User: The target is the DUF2262 domain-containing protein from Chitinophaga terrae: MGLFNFFKKPLRINDEFFGPLRYIEIKGARGYFEGKGLFAPLGYETEYLIEAETSGPAEWQKEFYKNLQLEFDGYIEKIKPLITDELREEDPDIEIGDFKDEFTLVNITIPFSHTPVVRWNMAFTTIHEADHYVTVEFSGDEPVEAVLE
The starting design is a 93-residue minibinder: MDQELYDYIQMRLEEEFLLFVERIKAEYRERGLEIDPDDPEVRRAYRLSVFGAARYMISQYAEQGYPKEEVRAMVREAADNVFDNGKHLLSED

Backbone model:
């Protein structure tokens, strides 16, 4: 039982673009807003973590999310080779047929900084490895690593 | 093990667990179902509900110099401890 009765009321906002958000403080680090929203290219809701101060998401983070949606097919083409190589370390015969059917986008980290080399990531579940997530790390618009977690 | 960091991670995940309990009770009630706290799918649902927070903590503390695999192990252990210690709340009104 212990400490489960200690519950702080979280900061919640309704952002005009991102919808309902809950702020999560992280000791020693910048906090973030957590929310869910439609990811249009996939036709379903995904979770997003928006690195931000308590004043709310910045306008450029809205543009980041819009642009990610618009360019998503291009991102798929860039990340498929990295993901394939990672999956093939466990099963060398794996092929990605239809990425959108075979992968589910479960989380996007929307970065605090607006720089050409900003680090951010997307996380997927996949039919190819039922018990693992595939996290793809980016620098700007270039994927730099895919890791089974 | 860095016990201060572990205790903080566990506290963070405990707060998420309380929100999860409220949400999953509402979902099961809407479906006319009772929650079995020992059903592996319930634990899996909790782990999914904290995936974002867990990954963010791992990333941020690794950036600060904590070994990434150590933080990952703390998060995994804390999540299981939180669930085990709190699962009785799934059967309470």
Where do they meet?

Advisor: The binder's first two helices lie against the target's strands and a neighbouring loop. From helix 1, Arg12 rests on target Ile24, and Glu16 pairs with target Arg22. From helix 2, Phe51 meets target Ala123 and Tyr133, while Tyr56, Gln60, Tyr61 and Gln64 line the target loop from Ile26 to Arg30. All structures and effects on binding here come from computation, not experiment. The best design so far serves as the reference.

User: Is Arg12→Lys + Arg55→Tyr an upgrade over the starting design?

Advisor: Yes, a predicted upgrade, and it becomes the reference. Arg12 sits near target Arg22, a like charge, whereas Lys12 hydrogen-bonds to the backbone of target Glu25. On helix 2, Arg55 hydrogen-bonds to target Asn107 and Asn121; Tyr55 instead lays its ring on target Thr109 and Asn121 and bonds to Glu137. Reduced repulsion and added packing could both contribute.

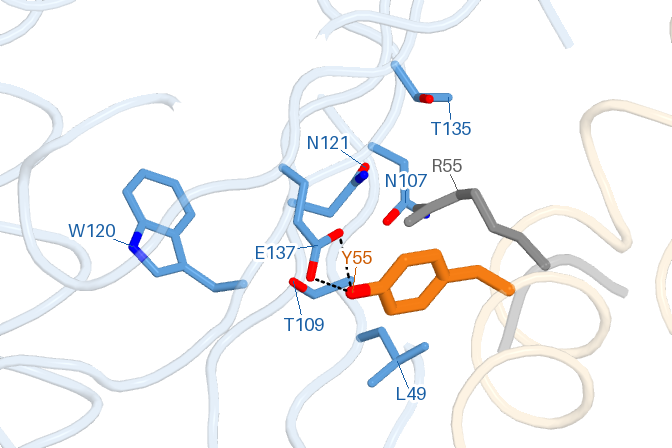
Arg55→Tyr near target Thr109, Asn121 and Glu137, with the old side chain gray, the new one orange and target residues blue. In every panel, a dashed line is a polar contact in that particular model; some don't hold up in repeat predictions, and the text doesn't count them.

User: How do Val50→Phe + Tyr55→Arg + Gln60→Lys affect the thermodynamic favourability of binding?

Advisor: It is predicted to go down, so the reference stays. Arg55 recovers its bonds to the target asparagines but gives up tyrosine's contacts with target Thr109 and Glu137. Lys60 adds a salt bridge to target Glu51, and neither residue at 50 makes lasting contact. The exchange at 55 may outweigh the new bridge.

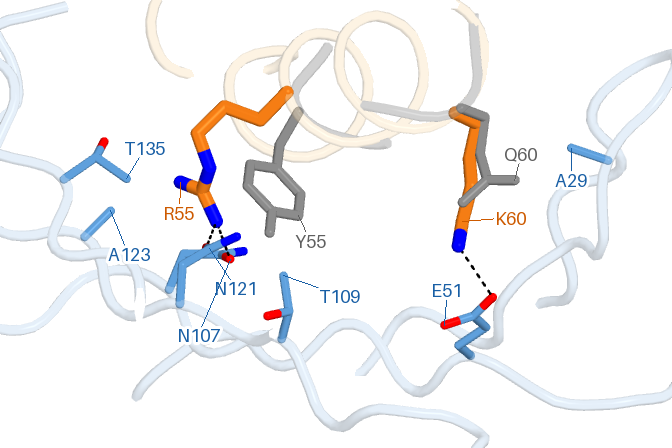
Tyr55→Arg and Gln60→Lys with target Ala29, Glu51, Asn107, Thr109 and Asn121.

User: Give me a call on Lys12→Ile + Arg76→Lys: keep, cut, or indifferent?

Advisor: Cut; predicted binding worsens. Ile12 leans on target Ile24 but has no amine to bond with the backbone of target Glu25. Position 76, on helix 3, has no stable contact either way, so the lost polar link is the likelier cause.

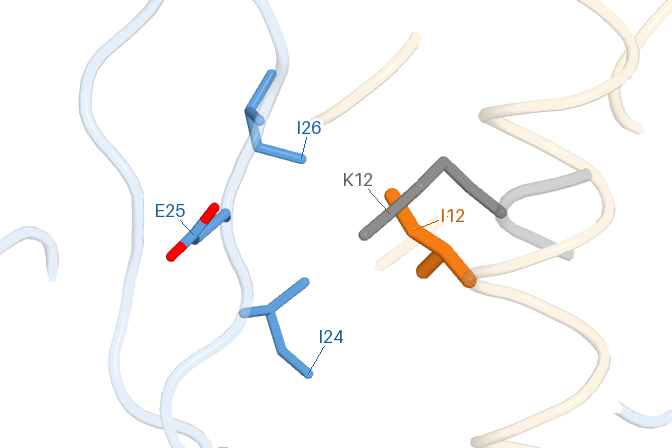
Lys12→Ile beside target Ile24, Glu25 and Ile26.

User: Is Arg72→Lys + Arg76→Lys likely to strengthen binding?

Advisor: No, it is predicted to be neutral, and the reference stands. Lys72 preserves arginine's salt bridge to target Glu149, so either positive side chain seems to serve. Lys76 again finds no partner, which supports suspecting Ile12 in the previous design.

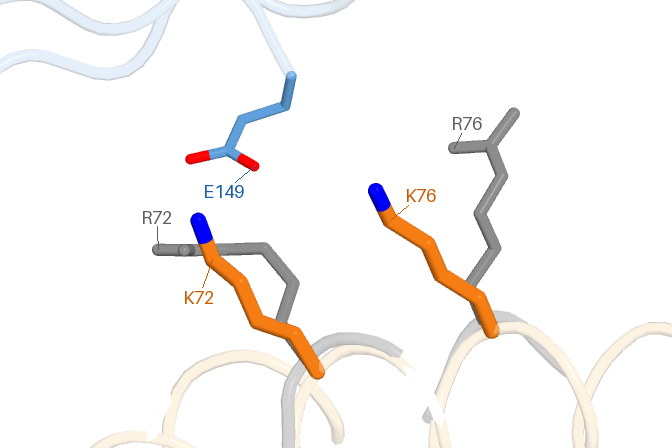
Arg72→Lys and Arg76→Lys with target Glu149.

User: If Glu14→Ala + Leu19→Phe + Phe51→Leu went into the binder, would the complex be more or less stable?

Advisor: More stable in the prediction, and this becomes the reference. Glu14 has no consistent partner, but Ala14 nestles against target Leu3 and Phe4, and binder Gln10, Phe17 and Leu18 join that patch. Phe19 keeps leucine's contact with target Arg22 and reaches Pro10. Leu51 trades phenylalanine's contacts with target Asn107, Ala123 and Thr135 for Tyr133. Removing a charge may let helix 1 settle against the target's greasy N-terminus, though no substitution can be credited alone.

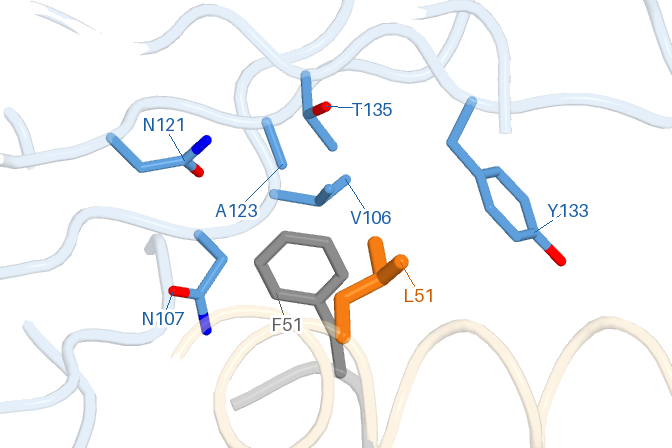
Phe51→Leu among target Asn107, Ala123, Tyr133 and Thr135.

User: Is Leu48→Lys + Asn85→Gln an upgrade over the reference?

Advisor: No, it is a predicted sideways move and is not carried forward. Lys48 stays on target Tyr133 and swaps Thr125 for Val106, its long hydrocarbon stem plausibly standing in for leucine. On helix 3, Gln85 rests on target Leu3, which Asn85 only grazes.

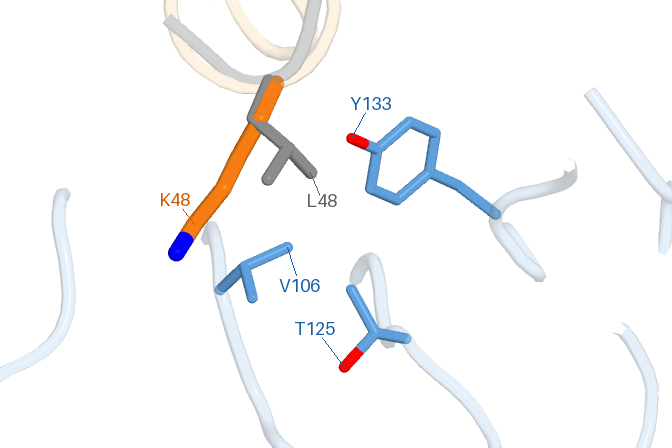
Leu48→Lys with target Val106, Thr125 and Tyr133.

User: What do Glu15→Ile + Arg44→Ile do to the favourability of binding?

Advisor: It falls sharply in the prediction, so both are dropped. Arg44 hydrogen-bonds to the backbone of target Ala130 and, through its own backbone, to target Tyr133. Ile44 loses these bonds and lies against target Asp131 and His132, polar company for a greasy side chain. Ile15 reaches target Phe6 where Glu15 has no regular partner, but binder Gln10 slips off target Leu3, and Ala14 and Phe17 off Phe4. Either disruption could be responsible.

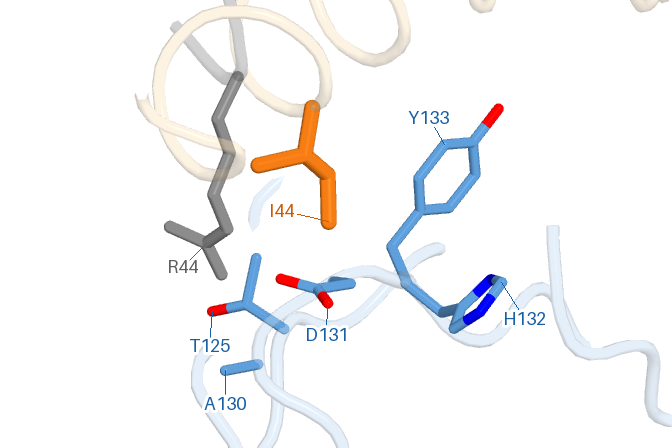
Arg44→Ile near target Ala130, Asp131, His132 and Tyr133.

User: Keep, cut, or indifferent on Ala14→Val + Tyr56→Phe + Gln64→Glu?

Advisor: Cut; predicted binding is far worse. Phe56 still sits among target Ile26, Tyr32, Leu49 and Glu51, but without a hydroxyl it loses the hydrogen bonds to target Glu51 and the Arg30 backbone. Glu64 loses glutamine's bond to the backbone of target Gly28. Val14 keeps alanine's contacts, so the weakened hold on the loop seems the likelier explanation.

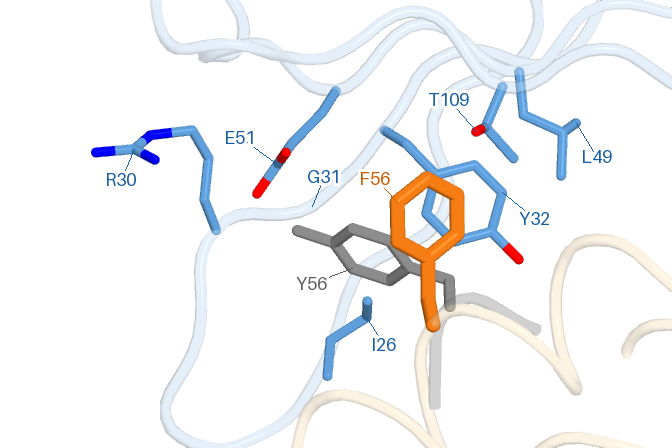
Tyr56→Phe among target Ile26, Arg30, Tyr32, Leu49 and Glu51.

User: Are Phe17→Asn + Phe19→Tyr + Met57→Phe likely to strengthen binding?

Advisor: No, they are predicted to weaken it greatly, and the reference stays. Small, polar Asn17 gives up target Phe4, and binder Leu18 loses it too. Tyr19 keeps target Arg22 but not Pro10, and Phe57 lacks methionine's contact with target Ile26. Each substitution sheds nonpolar contact, so the cost may be shared.

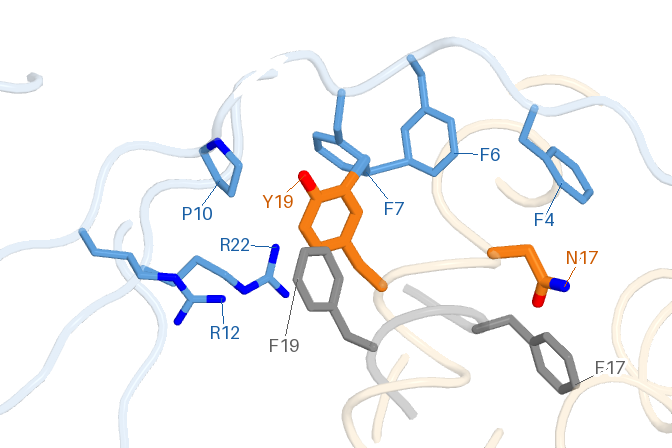
Phe19→Tyr and Phe17→Asn with target Phe4, Pro10 and Arg22.

User: With Gly52→Ala + Tyr56→Arg + Asn85→Ala, would the complex be more or less stable?

Advisor: Much less stable, as modelled, so none is kept. Arg56 retains the bond to the target Arg30 backbone and forms a salt bridge with target Glu51, but no longer packs against target Leu49 or Arg30. Ala52 presses on target Tyr32 and Leu49, where glycine makes scant contact, and binder Gln64 loses its bond to target Gly28. Position 85 remains marginal. Arginine may fill the site less well than a ring, or the added methyl at 52 may crowd it.

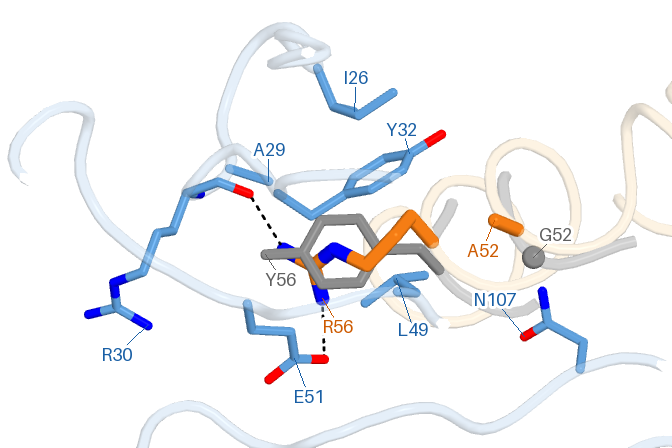
Tyr56→Arg and Gly52→Ala near target Arg30, Tyr32, Leu49 and Glu51.

User: Is Tyr55→Gln + Gln64→Asn an upgrade?

Advisor: No, the prediction is about level, leaving the reference unchanged. Gln55 touches target Thr135 in place of Thr109 and Asn121, so a ring appears dispensable here. Asn64 keeps the bond to the target Gly28 backbone, suggesting that either amide will do.

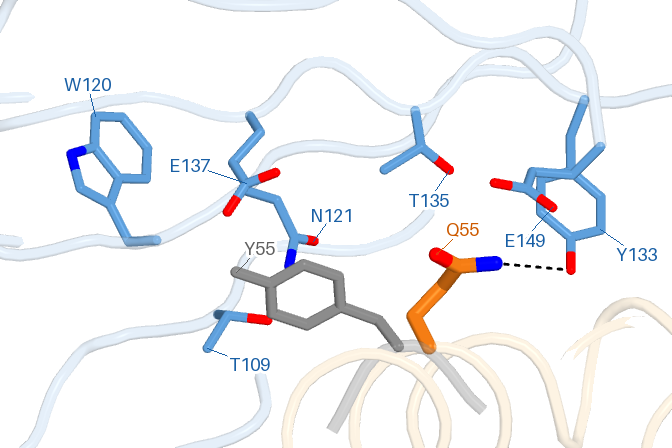
Tyr55→Gln with target Thr109, Asn121 and Thr135.

User: How is the favourability of binding affected by Leu48→Glu + Arg76→Glu?

Advisor: Computed favourability goes down, and both are dropped. Glu48 keeps target Tyr133 but loses Thr125. Arg76 only brushes target Glu149, whereas Glu76 puts a like charge beside it. Repulsion there, or an acid against the target's aromatic ring, could explain the decline.

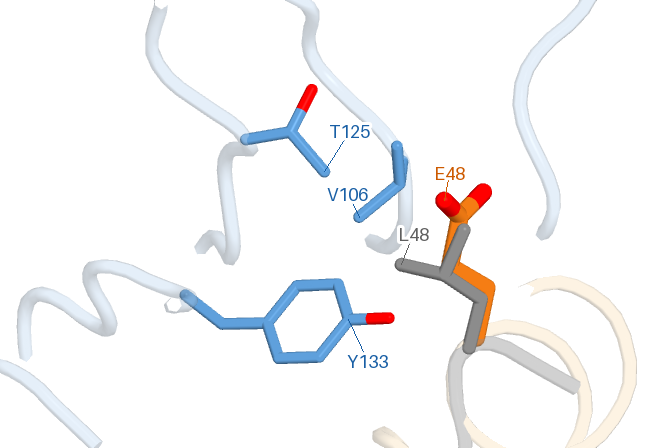
Leu48→Glu beside target Val106, Thr125 and Tyr133.

User: What is the call on Gln10→Leu + Leu48→Asn + Ala53→Met?

Advisor: Indifferent; predicted binding is flat, so the reference holds. Leu10 touches target Leu3 as glutamine does. Asn48 loses target Thr125 but adds a hydrogen bond to Tyr133, and Met53 reaches target Ile24 and Ile26, beyond alanine's range. Meanwhile, binder Tyr56 loses its bond to target Glu51, and binder Lys68 its salt bridge to target Glu137. Gains and losses may cancel.

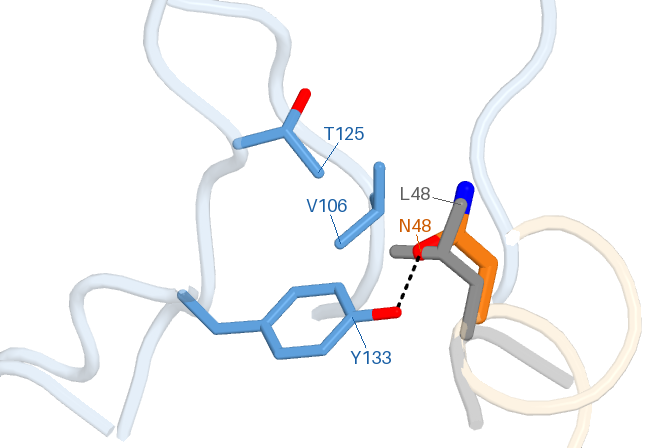
Leu48→Asn beside target Val106, Thr125 and Tyr133.

User: Is Glu16→Leu + Ala53→Leu + Leu89→Met likely to strengthen binding?

Advisor: No, the expected effect is neutral, and they are not adopted. Leu16 gives up the salt bridge to target Arg22 but also escapes the like charge of target Glu34. Leu53 gains firmer contact with target Tyr32, while binder Met57 and Tyr61 leave target Ile26. Met89 covers target Phe4 as leucine does. These look like even trades.

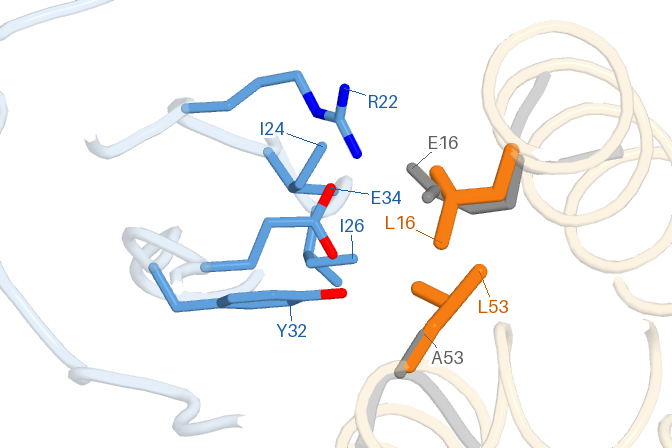
Glu16→Leu and Ala53→Leu with target Arg22, Ile24, Tyr32 and Glu34.

User: Would Leu51→Phe + Tyr55→Arg + Tyr56→Phe make the complex more or less stable?

Advisor: Far less stable by prediction, so the reference stays. Phe51 adds contacts with target Asn107 and Ala123. Arg55 leaves target Thr109 and Asn121 for salt bridges with Glu137 and Glu149, while binder Lys68 loses its own bridge to target Glu137. Phe56 again lacks tyrosine's hydrogen bonds to target Arg30 and Glu51. The new bridges do not seem to repay those losses, although no substitution is isolated.

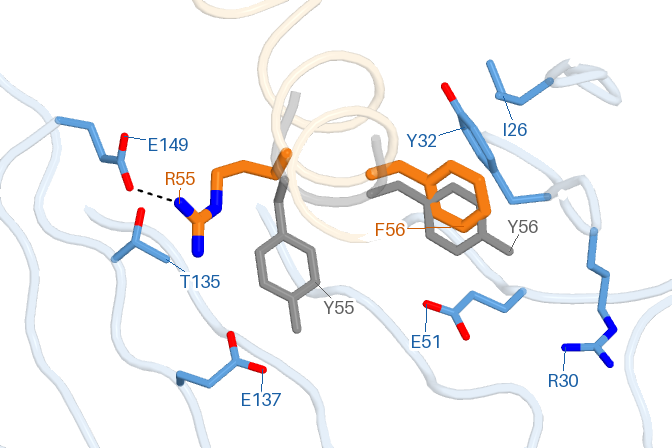
Tyr56→Phe and Tyr55→Arg with target Arg30, Glu51, Glu137 and Glu149.

User: Which design is best overall?

Advisor: The one carrying Arg12→Lys + Glu14→Ala + Leu19→Phe + Phe51→Leu + Arg55→Tyr. It is predicted to bind far better than the start, with a confidently modelled interface.
Its sequence is: MDQELYDYIQMKLAEEFLFFVERIKAEYRERGLEIDPDDPEVRRAYRLSVLGAAYYMISQYAEQGYPKEEVRAMVREAADNVFDNGKHLLSED

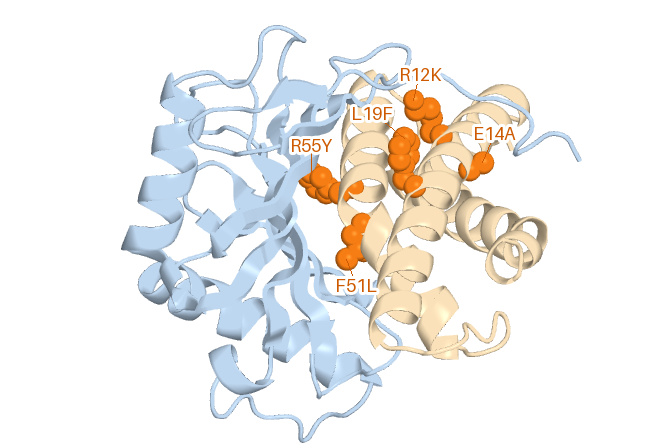
The final complex, with the target pale blue, the binder pale orange and side chains that differ from the start as orange spheres.

User: What does this target want from a binder?

Advisor: Since the substitutions come in groups, each preference is an inference. The predictions favor tyrosine at binder position 56, with its ring among target Ile26, Tyr32 and Leu49 and its hydroxyl available for hydrogen bonding. Every design replacing it fares far worse. Along the same target loop, they favor Lys12 and an amide at 64, both bonding to backbone.

They also favor nonpolar cover for the target's N-terminal Leu3, Phe4 and Pro10, supplied by binder Ala14, Phe17, Leu18 and Phe19. Toward target Tyr133, they favor Arg44 and Leu51, with an uncharged tyrosine or glutamine nearby at 55. Positive side chains at binder 68 and 72 complement target Glu137, Glu145 and Glu149.

Binder position 48 appears to accept leucine, lysine or asparagine, and 53 tolerates larger nonpolar residues. The predictions argue against arginine at 55, acids at 48, 64 or 76, polar replacement of Phe17, and isoleucine in place of the hydrogen-bonding residues at 12 and 44.